Target, the bacterial ribonuclease VapC: MIVVDTNTIAYLYLNSEKSAQAERLLQHEPHWLAPTLWKSEFRNVLALYLRKNLLTLDDALRIVRQAEALLQQNEYEVSSVQVLQLVAASDCSAYDCEFVALAKLRHIPLITADRKVLQAFPGIARSIEDFLG

Starting binder, a 122-residue nanobody (VHH): EVQLVESGGGLVQPGGSLTLSCAASGSDFSRLLMAWYRQAPGKKRELVAGINSGGGTHYMDSVKGRFTISRDNAKNSVYLQMNSLRAEDTAVYYCAAFLLSTGSIPKLKPYWGQGTLVTVSS

Predicted structure:
Amino acid sequence: MIVVDTNTIAYLYLNSEKSAQAERLLQHEPHWLAPTLWKSEFRNVLALYLRKNLLTLDDALRIVRQAEALLQQNEYEVSSVQVLQLVAASDCSAYDCEFVALAKLRHIPLITADRKVLQAFPGIARSIEDFLG
Amino acid sequence: EVQLVESGGGLVQPGGSLTLSCAASGSDFSRLLMAWYRQAPGKKRELVAGINSGGGTHYMDSVKGRFTISRDNAKNSVYLQMNSLRAEDTAVYYCAAFLLSTGSIPKLKPYWGQGTLVTVSS
Repeated sequence: MIVVDTNTIAYLYLNSEKSAQAERLLQHEPHWLAPTLWKSEFRNVLALYLRKNLLTLDDALRIVRQAEALLQQNEYEVSSVQVLQLVAASDCSAYDCEFVALAKLRHIPLITADRKVLQAFPGIARSIEDFLG
Repeated sequence: EVQLVESGGGLVQPGGSLTLSCAASGSDFSRLLMAWYRQAPGKKRELVAGINSGGGTHYMDSVKGRFTISRDNAKNSVYLQMNSLRAEDTAVYYCAAFLLSTGSIPKLKPYWGQGTLVTVSS
């Protein structure tokens, strides 16, 4: 089991230079966990695509339905205390610290391409490439 | 399988105009998101303009007001009208089509043409 950040989920459903890595990650470790915040962040990613006419609404609805099905029953709330302790100990946002807090609570890695998160939490966060070996 | 054939490239003087055309086959064109990309030597391929199946358009900032993308679903074709051309517009221009794949991981699957060269030079 691993925690994934919202960008890693986005790499899976939206074309990027990291899409192949995200697909390999899912094949290697199919059990993905995330804080419930991931849905709000993912909707905002899709909103940017809709505003730029890079997706139709129908396509965006198909994508979000499948992403929510992927994370179904693997979404968790996180403690405000744990999140704010991580914020105080780093330069990372409260949003990023939700993912770190879940990974820390579950004793599993957070898989992320975010260099700020990787540098701030090297005992918890790992890159996709480092995790795949 | 979507197949794309570009045409209309060539040599043009600065300030001139060209119209690129792309004919699509092998899928229901009305469902495709169509786009033009370009690649200059030594640079990464970049999105120039796109038009979704609903007719919504998107342009990179440096071409807004100079380039116009349009589609003709009856002819299975997309066009790029390029006006006020500059030396920095010199590139190979690629037609692209995107179709949302089916299954548990739907993704806009890209299809590429072979490219048509546009050279803006005196």

The site on VapC spans two loops and their flanking helices. One part runs from Y11 to L26 and includes the L14–N15 loop and acidic E23. The other runs from Y49 to Q66, where the N53–T56 loop offers two leucines, followed by a helix bearing D59, R62, I63 and Q66. The starting binder sets CDR2 against the target's K52, N53 and T56, while CDR3 reaches across both parts.

Residues are numbered sequentially along each chain, not by an antibody scheme. Each mutant is made from the parent, the best design at that point. All structures and outcomes here are a structural model's predictions, plausible but not verified by measurement.

## L33→F

Binder L33, in CDR1, only grazes the target's N53, L54 and L55. Against VapC, the L33→F mutant is predicted to perform better than the parent. The phenyl ring rests on target L54, probably turning a marginal contact into a useful one. The mutation is carried forward.

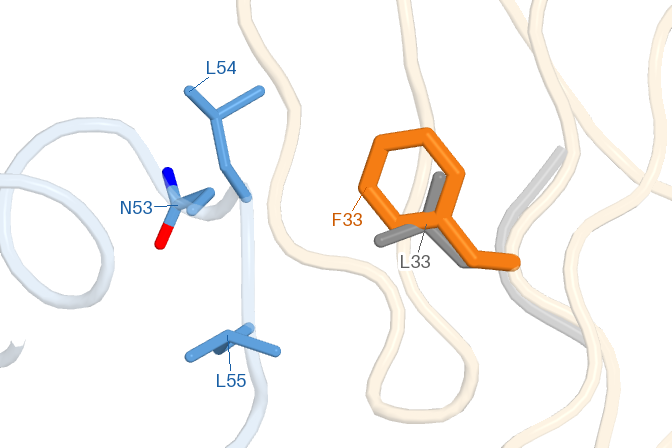
L33→F beside target N53, L54 and L55, with the old side chain gray, the new one orange and target residues blue. Here and below, any dashes link polar atoms that lie close in one sampled model; only those that persist from model to model count as bonds in the text.

## K107→F

Binder K107, in CDR3, forms a salt bridge with target E23, hydrogen-bonds to S19 and the L12 backbone, and lies against Y13 and N15. Checked in silico, K107→F looks like a large downgrade. The model cannot place this mutant reliably. A phenyl ring has no charge or hydrogen-bond donor, so it presumably leaves the lysine's polar partners unsatisfied.

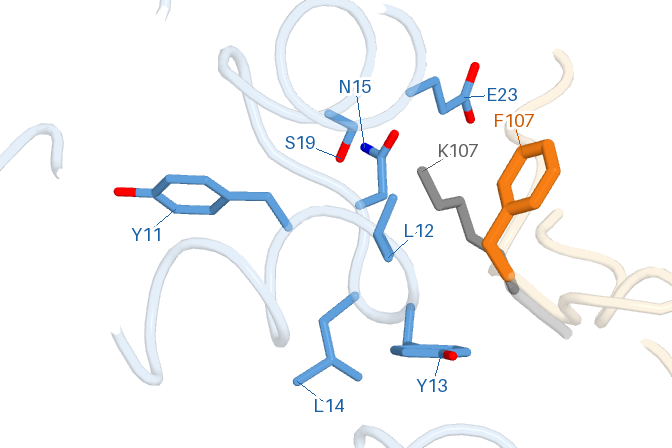
K107→F with target residues including L12, Y13, N15, S19 and E23.

## K107→R

K107→R replaces the same lysine, the partner of target E23 and S19, with a longer basic side chain. Predicted affinity for the target improves greatly. Arginine keeps the E23 salt bridge, the bond to the L12 backbone and the packing against Y13 and N15. It also reaches target L14 and hydrogen-bonds to N15 instead of S19. Its broad guanidinium group likely engages more of this loop while preserving the charge pair. This mutant becomes the parent.

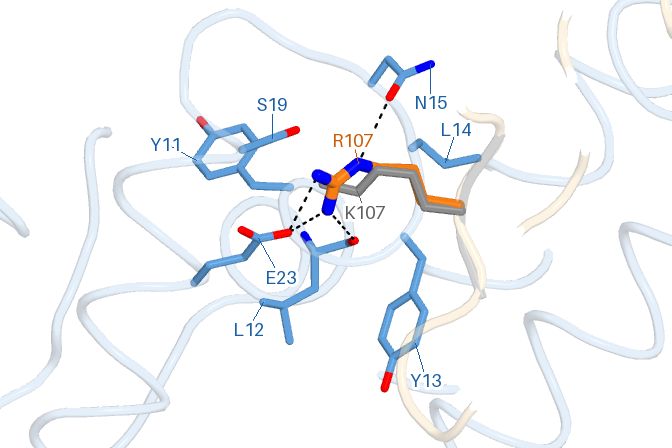
K107→R with target Y11 through N15, S19 and E23.

## S101→M

Binder S101, in CDR3, has no lasting contact with VapC. With S101→M, modelled engagement with the target fades sharply. Methionine finds no stable partner either, so the contacts do not explain the loss.

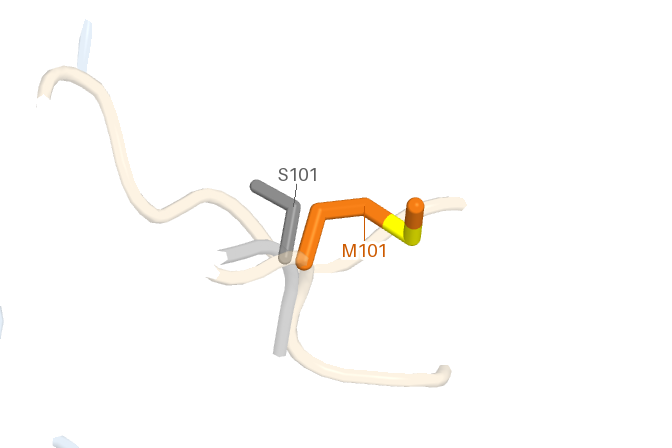
S101→M, with no target residue near enough to be drawn.

## N52→D

Binder N52, in CDR2, hydrogen-bonds to the backbone of target N53 and leans on T56. Once N52→D is introduced, the predicted interaction weakens severely, and no dependable binding arrangement emerges. Aspartate is similar in shape but charged and unable to donate a hydrogen bond, which suggests that the neutral amide matters here.

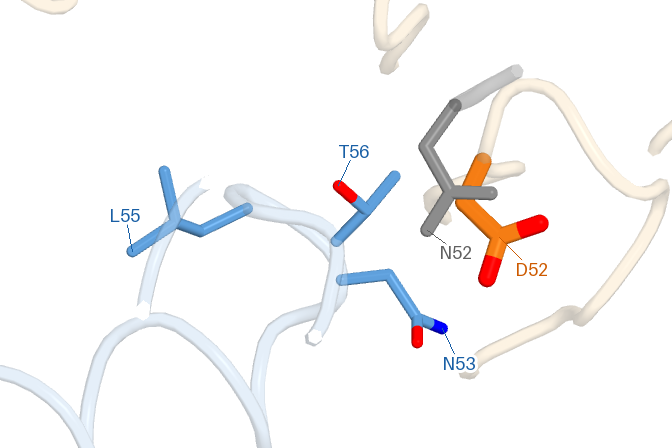
N52→D beside target N53, L55 and T56.

## I105→E

Binder I105, in CDR3, sits against target L12 and Y13. The I105→E mutant is predicted to perform far worse than the parent, and its position on VapC is uncertain. A carboxylate is probably costly to strip of water against these largely nonpolar side chains.

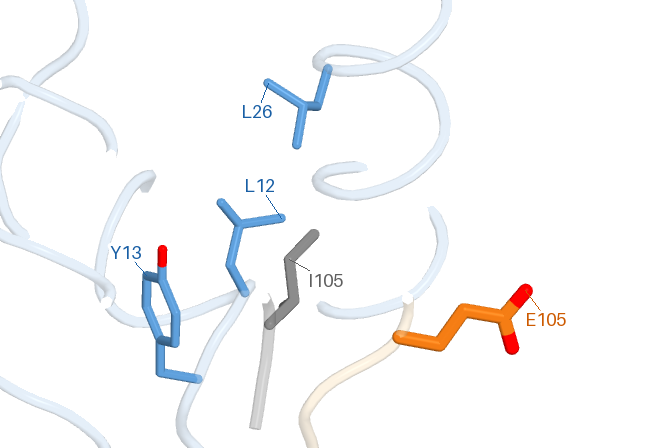
I105→E, laid onto the parent's pose, with target L12, Y13 and L26.

## I105→Y

I105→Y puts an aromatic ring in place of the same isoleucine on target L12 and Y13. In silico, this looks like a major downgrade. Tyrosine keeps Y13 and reaches target E23 and L26, but leaves L12. The patch seems to suit a compact aliphatic group, and touching more residues need not mean a better fit.

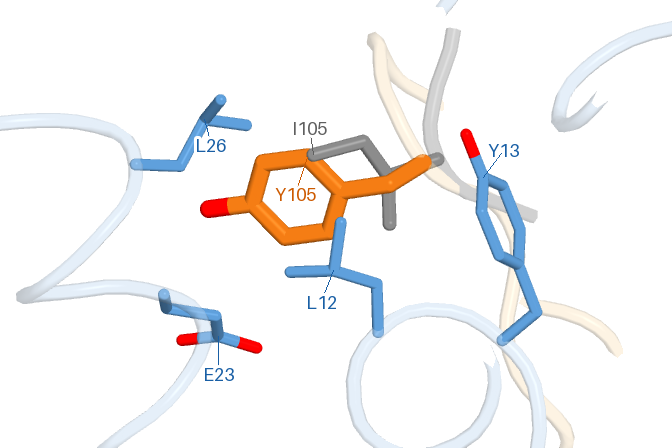
I105→Y with target L12, Y13, E23 and L26.

## P106→L

Binder P106, in CDR3, nestles against target Y13, I63 and Q66. For P106→L, computed affinity worsens greatly. Leucine gives up Y13 and I63, lying against R62 and Q66 instead. The binder's backbone bonds to target Q66 at both 104 and 106, while binder L100 loses target R62. These shifts suggest that the loop rearranges without proline's rigid ring.

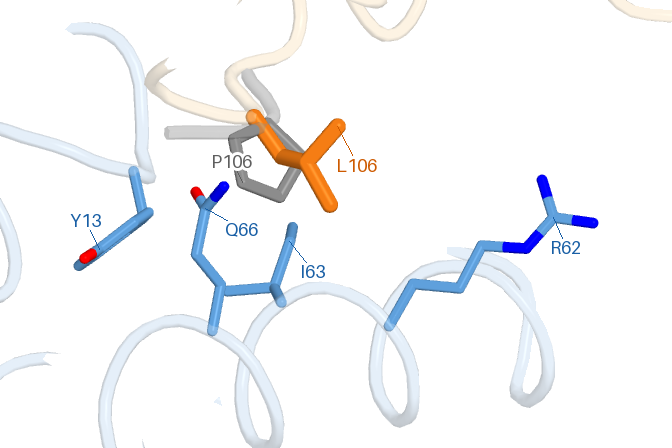
P106→L with target Y13, R62, I63 and Q66.

## P106→S

P106→S exchanges that proline, on target Y13, I63 and Q66, for a small polar residue. Engagement with VapC is expected to fall steeply. Serine touches target R62 and bonds to Q66 through backbone and side chain, while binder R107 and P110 pick up target S19 and N15, respectively. Yet, like leucine, it loses Y13 and I63. Proline's shape and packing appear to be worth more than the added hydrogen bonds.

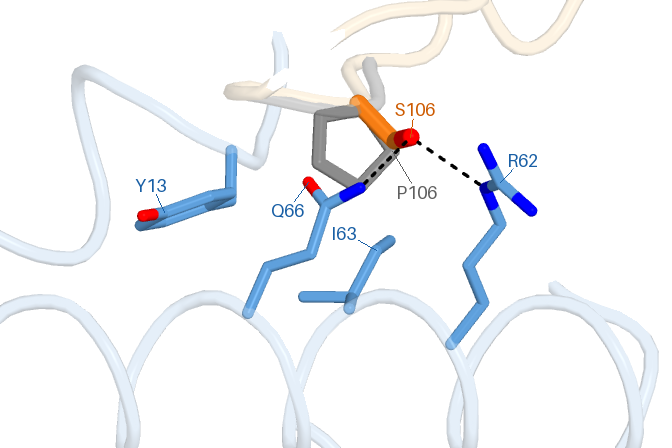
P106→S with target Y13, R62, I63 and Q66.

## R107→E

Binder R107 pairs with target E23 and holds the L12–N15 stretch. Once R107→E reverses its charge, the modelled interaction weakens drastically. The binder adopts a different pose, in which glutamate merely brushes target L48. Repulsion from E23 and the loss of hydrogen-bond donors are the likely causes.

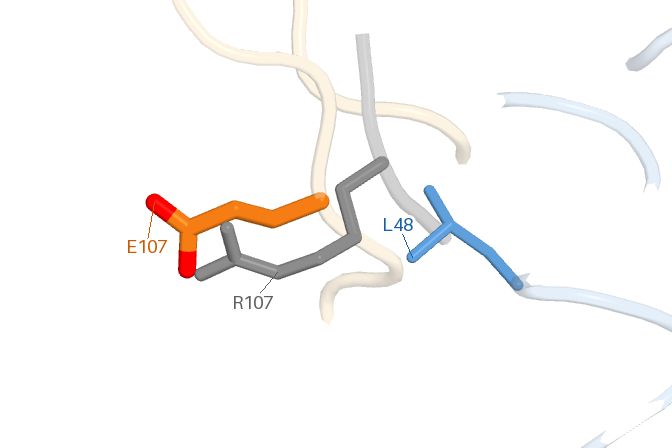
R107→E near target L48, with the parent laid onto the new pose.

## F33→N

Binder F33 rests on target L54. Against VapC, the F33→N mutant is predicted to outperform the parent. Asparagine contacts both L54 and L55 and hydrogen-bonds to target D59, a plausible source of the gain. Its neighbours adjust too. Binder L47, in the framework, meets target K52 and L54, and binder N52 trades a bond to target N53's backbone for one to its side chain. Binder H58 loses target L54 and its bond to the K52 backbone. This mutant is the new parent.

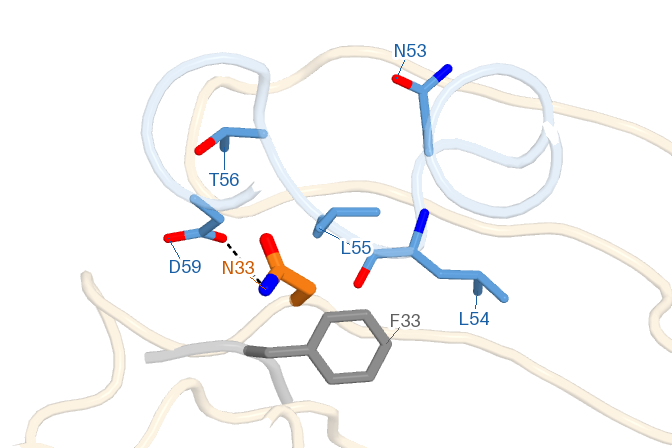
F33→N with target N53 through T56 and D59.

## A35→M

Binder A35, in CDR1, is just within reach of target L54. Checked computationally, A35→M looks like a substantial downgrade. Methionine does pack against L54, and binder N52 and F98 gain contacts. However, binder N33 comes off target L54 and L55, and binder L47 off target K52. The added bulk probably crowds out its neighbours.

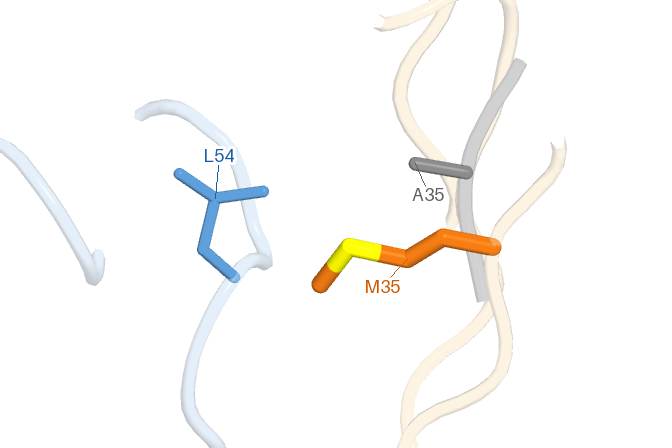
A35→M beside target L54.

## H58→V

Binder H58, in CDR2, hydrogen-bonds to the backbone of target R51 and lies along K52. With H58→V, predicted affinity worsens. Valine touches target K52 and N53, while target L54 loses binder L47 and gains binder L108. The missing bond to R51, which valine's side chain cannot make, may account for the decline.

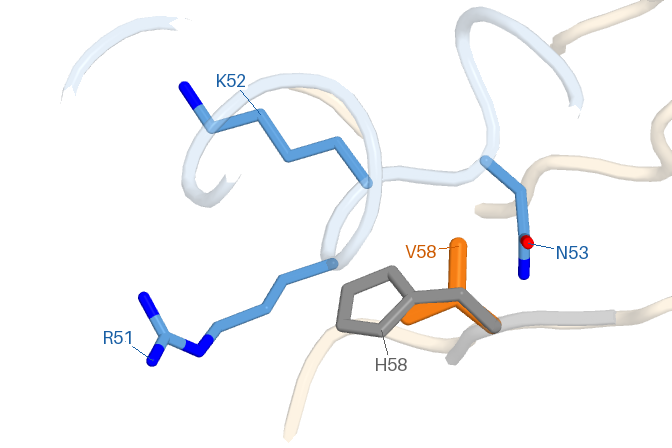
H58→V with target R51, K52 and N53.

## G50→Q

Binder G50, in CDR2, makes only glancing contact with target K52. The G50→Q mutant's modelled engagement drops sharply. Glutamine bonds to the K52 backbone and touches target L54, and binder N52 and P106 add contacts. But binder N33 and L47 lose the same packing as with A35→M, again suggesting little spare room around this target loop.

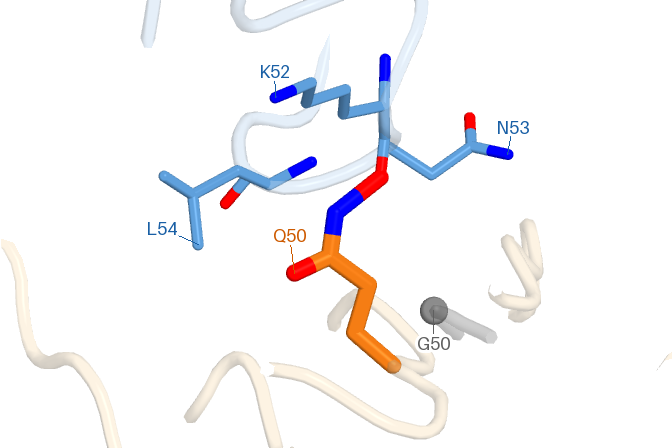
G50→Q with target K52, N53 and L54.

## N33→A

Binder N33 touches target L54 and L55 and bonds to D59. Once N33→A is introduced, the computed interaction weakens. Alanine retains only L54, and binder L100 loses target R62. This supports the view that asparagine helps through its reach to D59 and L55, beyond simply being smaller than phenylalanine.

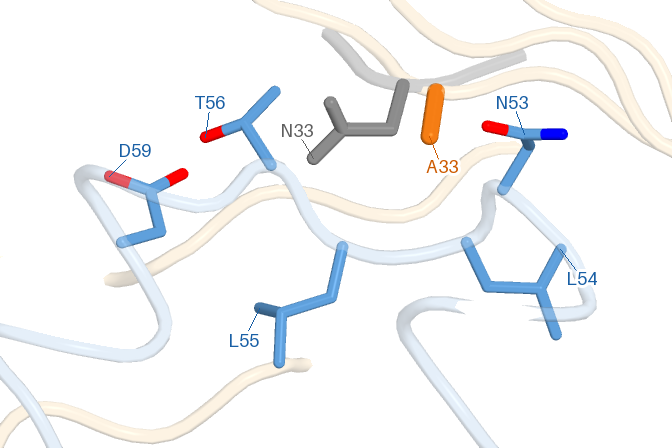
N33→A with target N53 through T56 and D59.

## S104→T

Binder S104, in CDR3, skims target Q66. The S104→T mutant is predicted to perform on par with the parent. Threonine's contact with Q66 is just as faint, so the extra methyl group seems to matter little. The parent keeps serine.

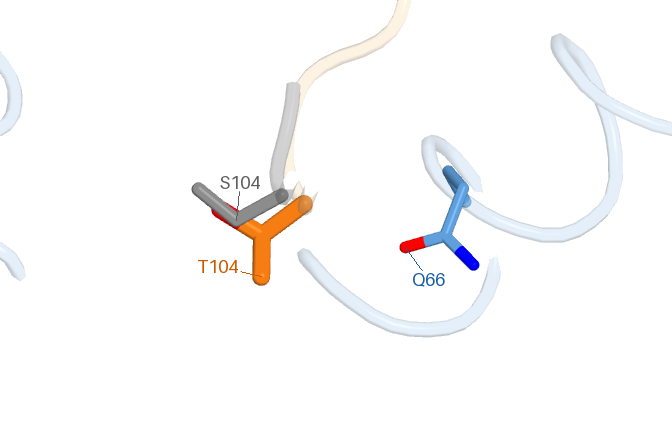
S104→T beside target Q66.

## The best design and what VapC favors

The best design carries L33→N/K107→R and is predicted to bind far better than the starting nanobody, with a confidently modelled interface.

Its sequence: EVQLVESGGGLVQPGGSLTLSCAASGSDFSRLNMAWYRQAPGKKRELVAGINSGGGTHYMDSVKGRFTISRDNAKNSVYLQMNSLRAEDTAVYYCAAFLLSTGSIPRLKPYWGQGTLVTVSS

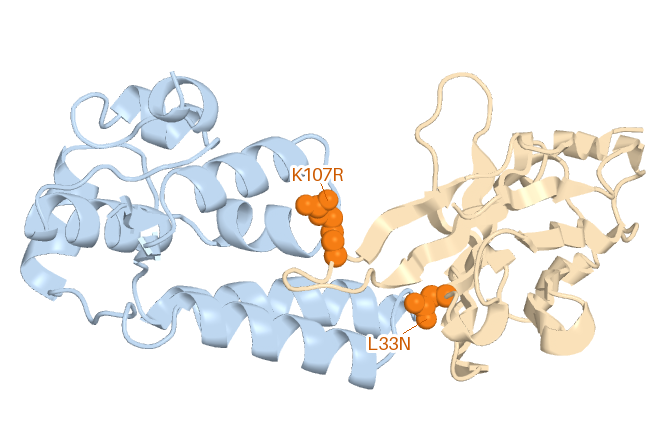
The final complex, with VapC pale blue, the binder pale orange and the side chains changed by L33→N/K107→R as orange spheres.

On the target's L12–E23 side, the predictions favor a positively charged hydrogen-bond donor at binder 107, with arginine well ahead of lysine. Next to it they favor compact, nonpolar I105 on target L12 and Y13, and rigid P106 on target Y13 and Q66. Binder L108 pairs its backbone with those of target Y13 and N15, and binder L100 covers target D59, R62 and I63, though neither position is varied here.

Around the target's R51–D59 stretch, the predictions favor modest polar side chains that both pack and hydrogen-bond: binder N33 with target D59, binder N52 with target N53, and binder H58 with the target's R51 backbone. Binder positions 35 and 50 appear best kept small, while 104 accepts serine or threonine.

In the binder, the predictions argue against acidic residues at 52, 105 and 107, aromatic rings at 105 and 107, methionine at 101 and replacing P106. They also disfavor new contacts that come at the cost of packing already in place.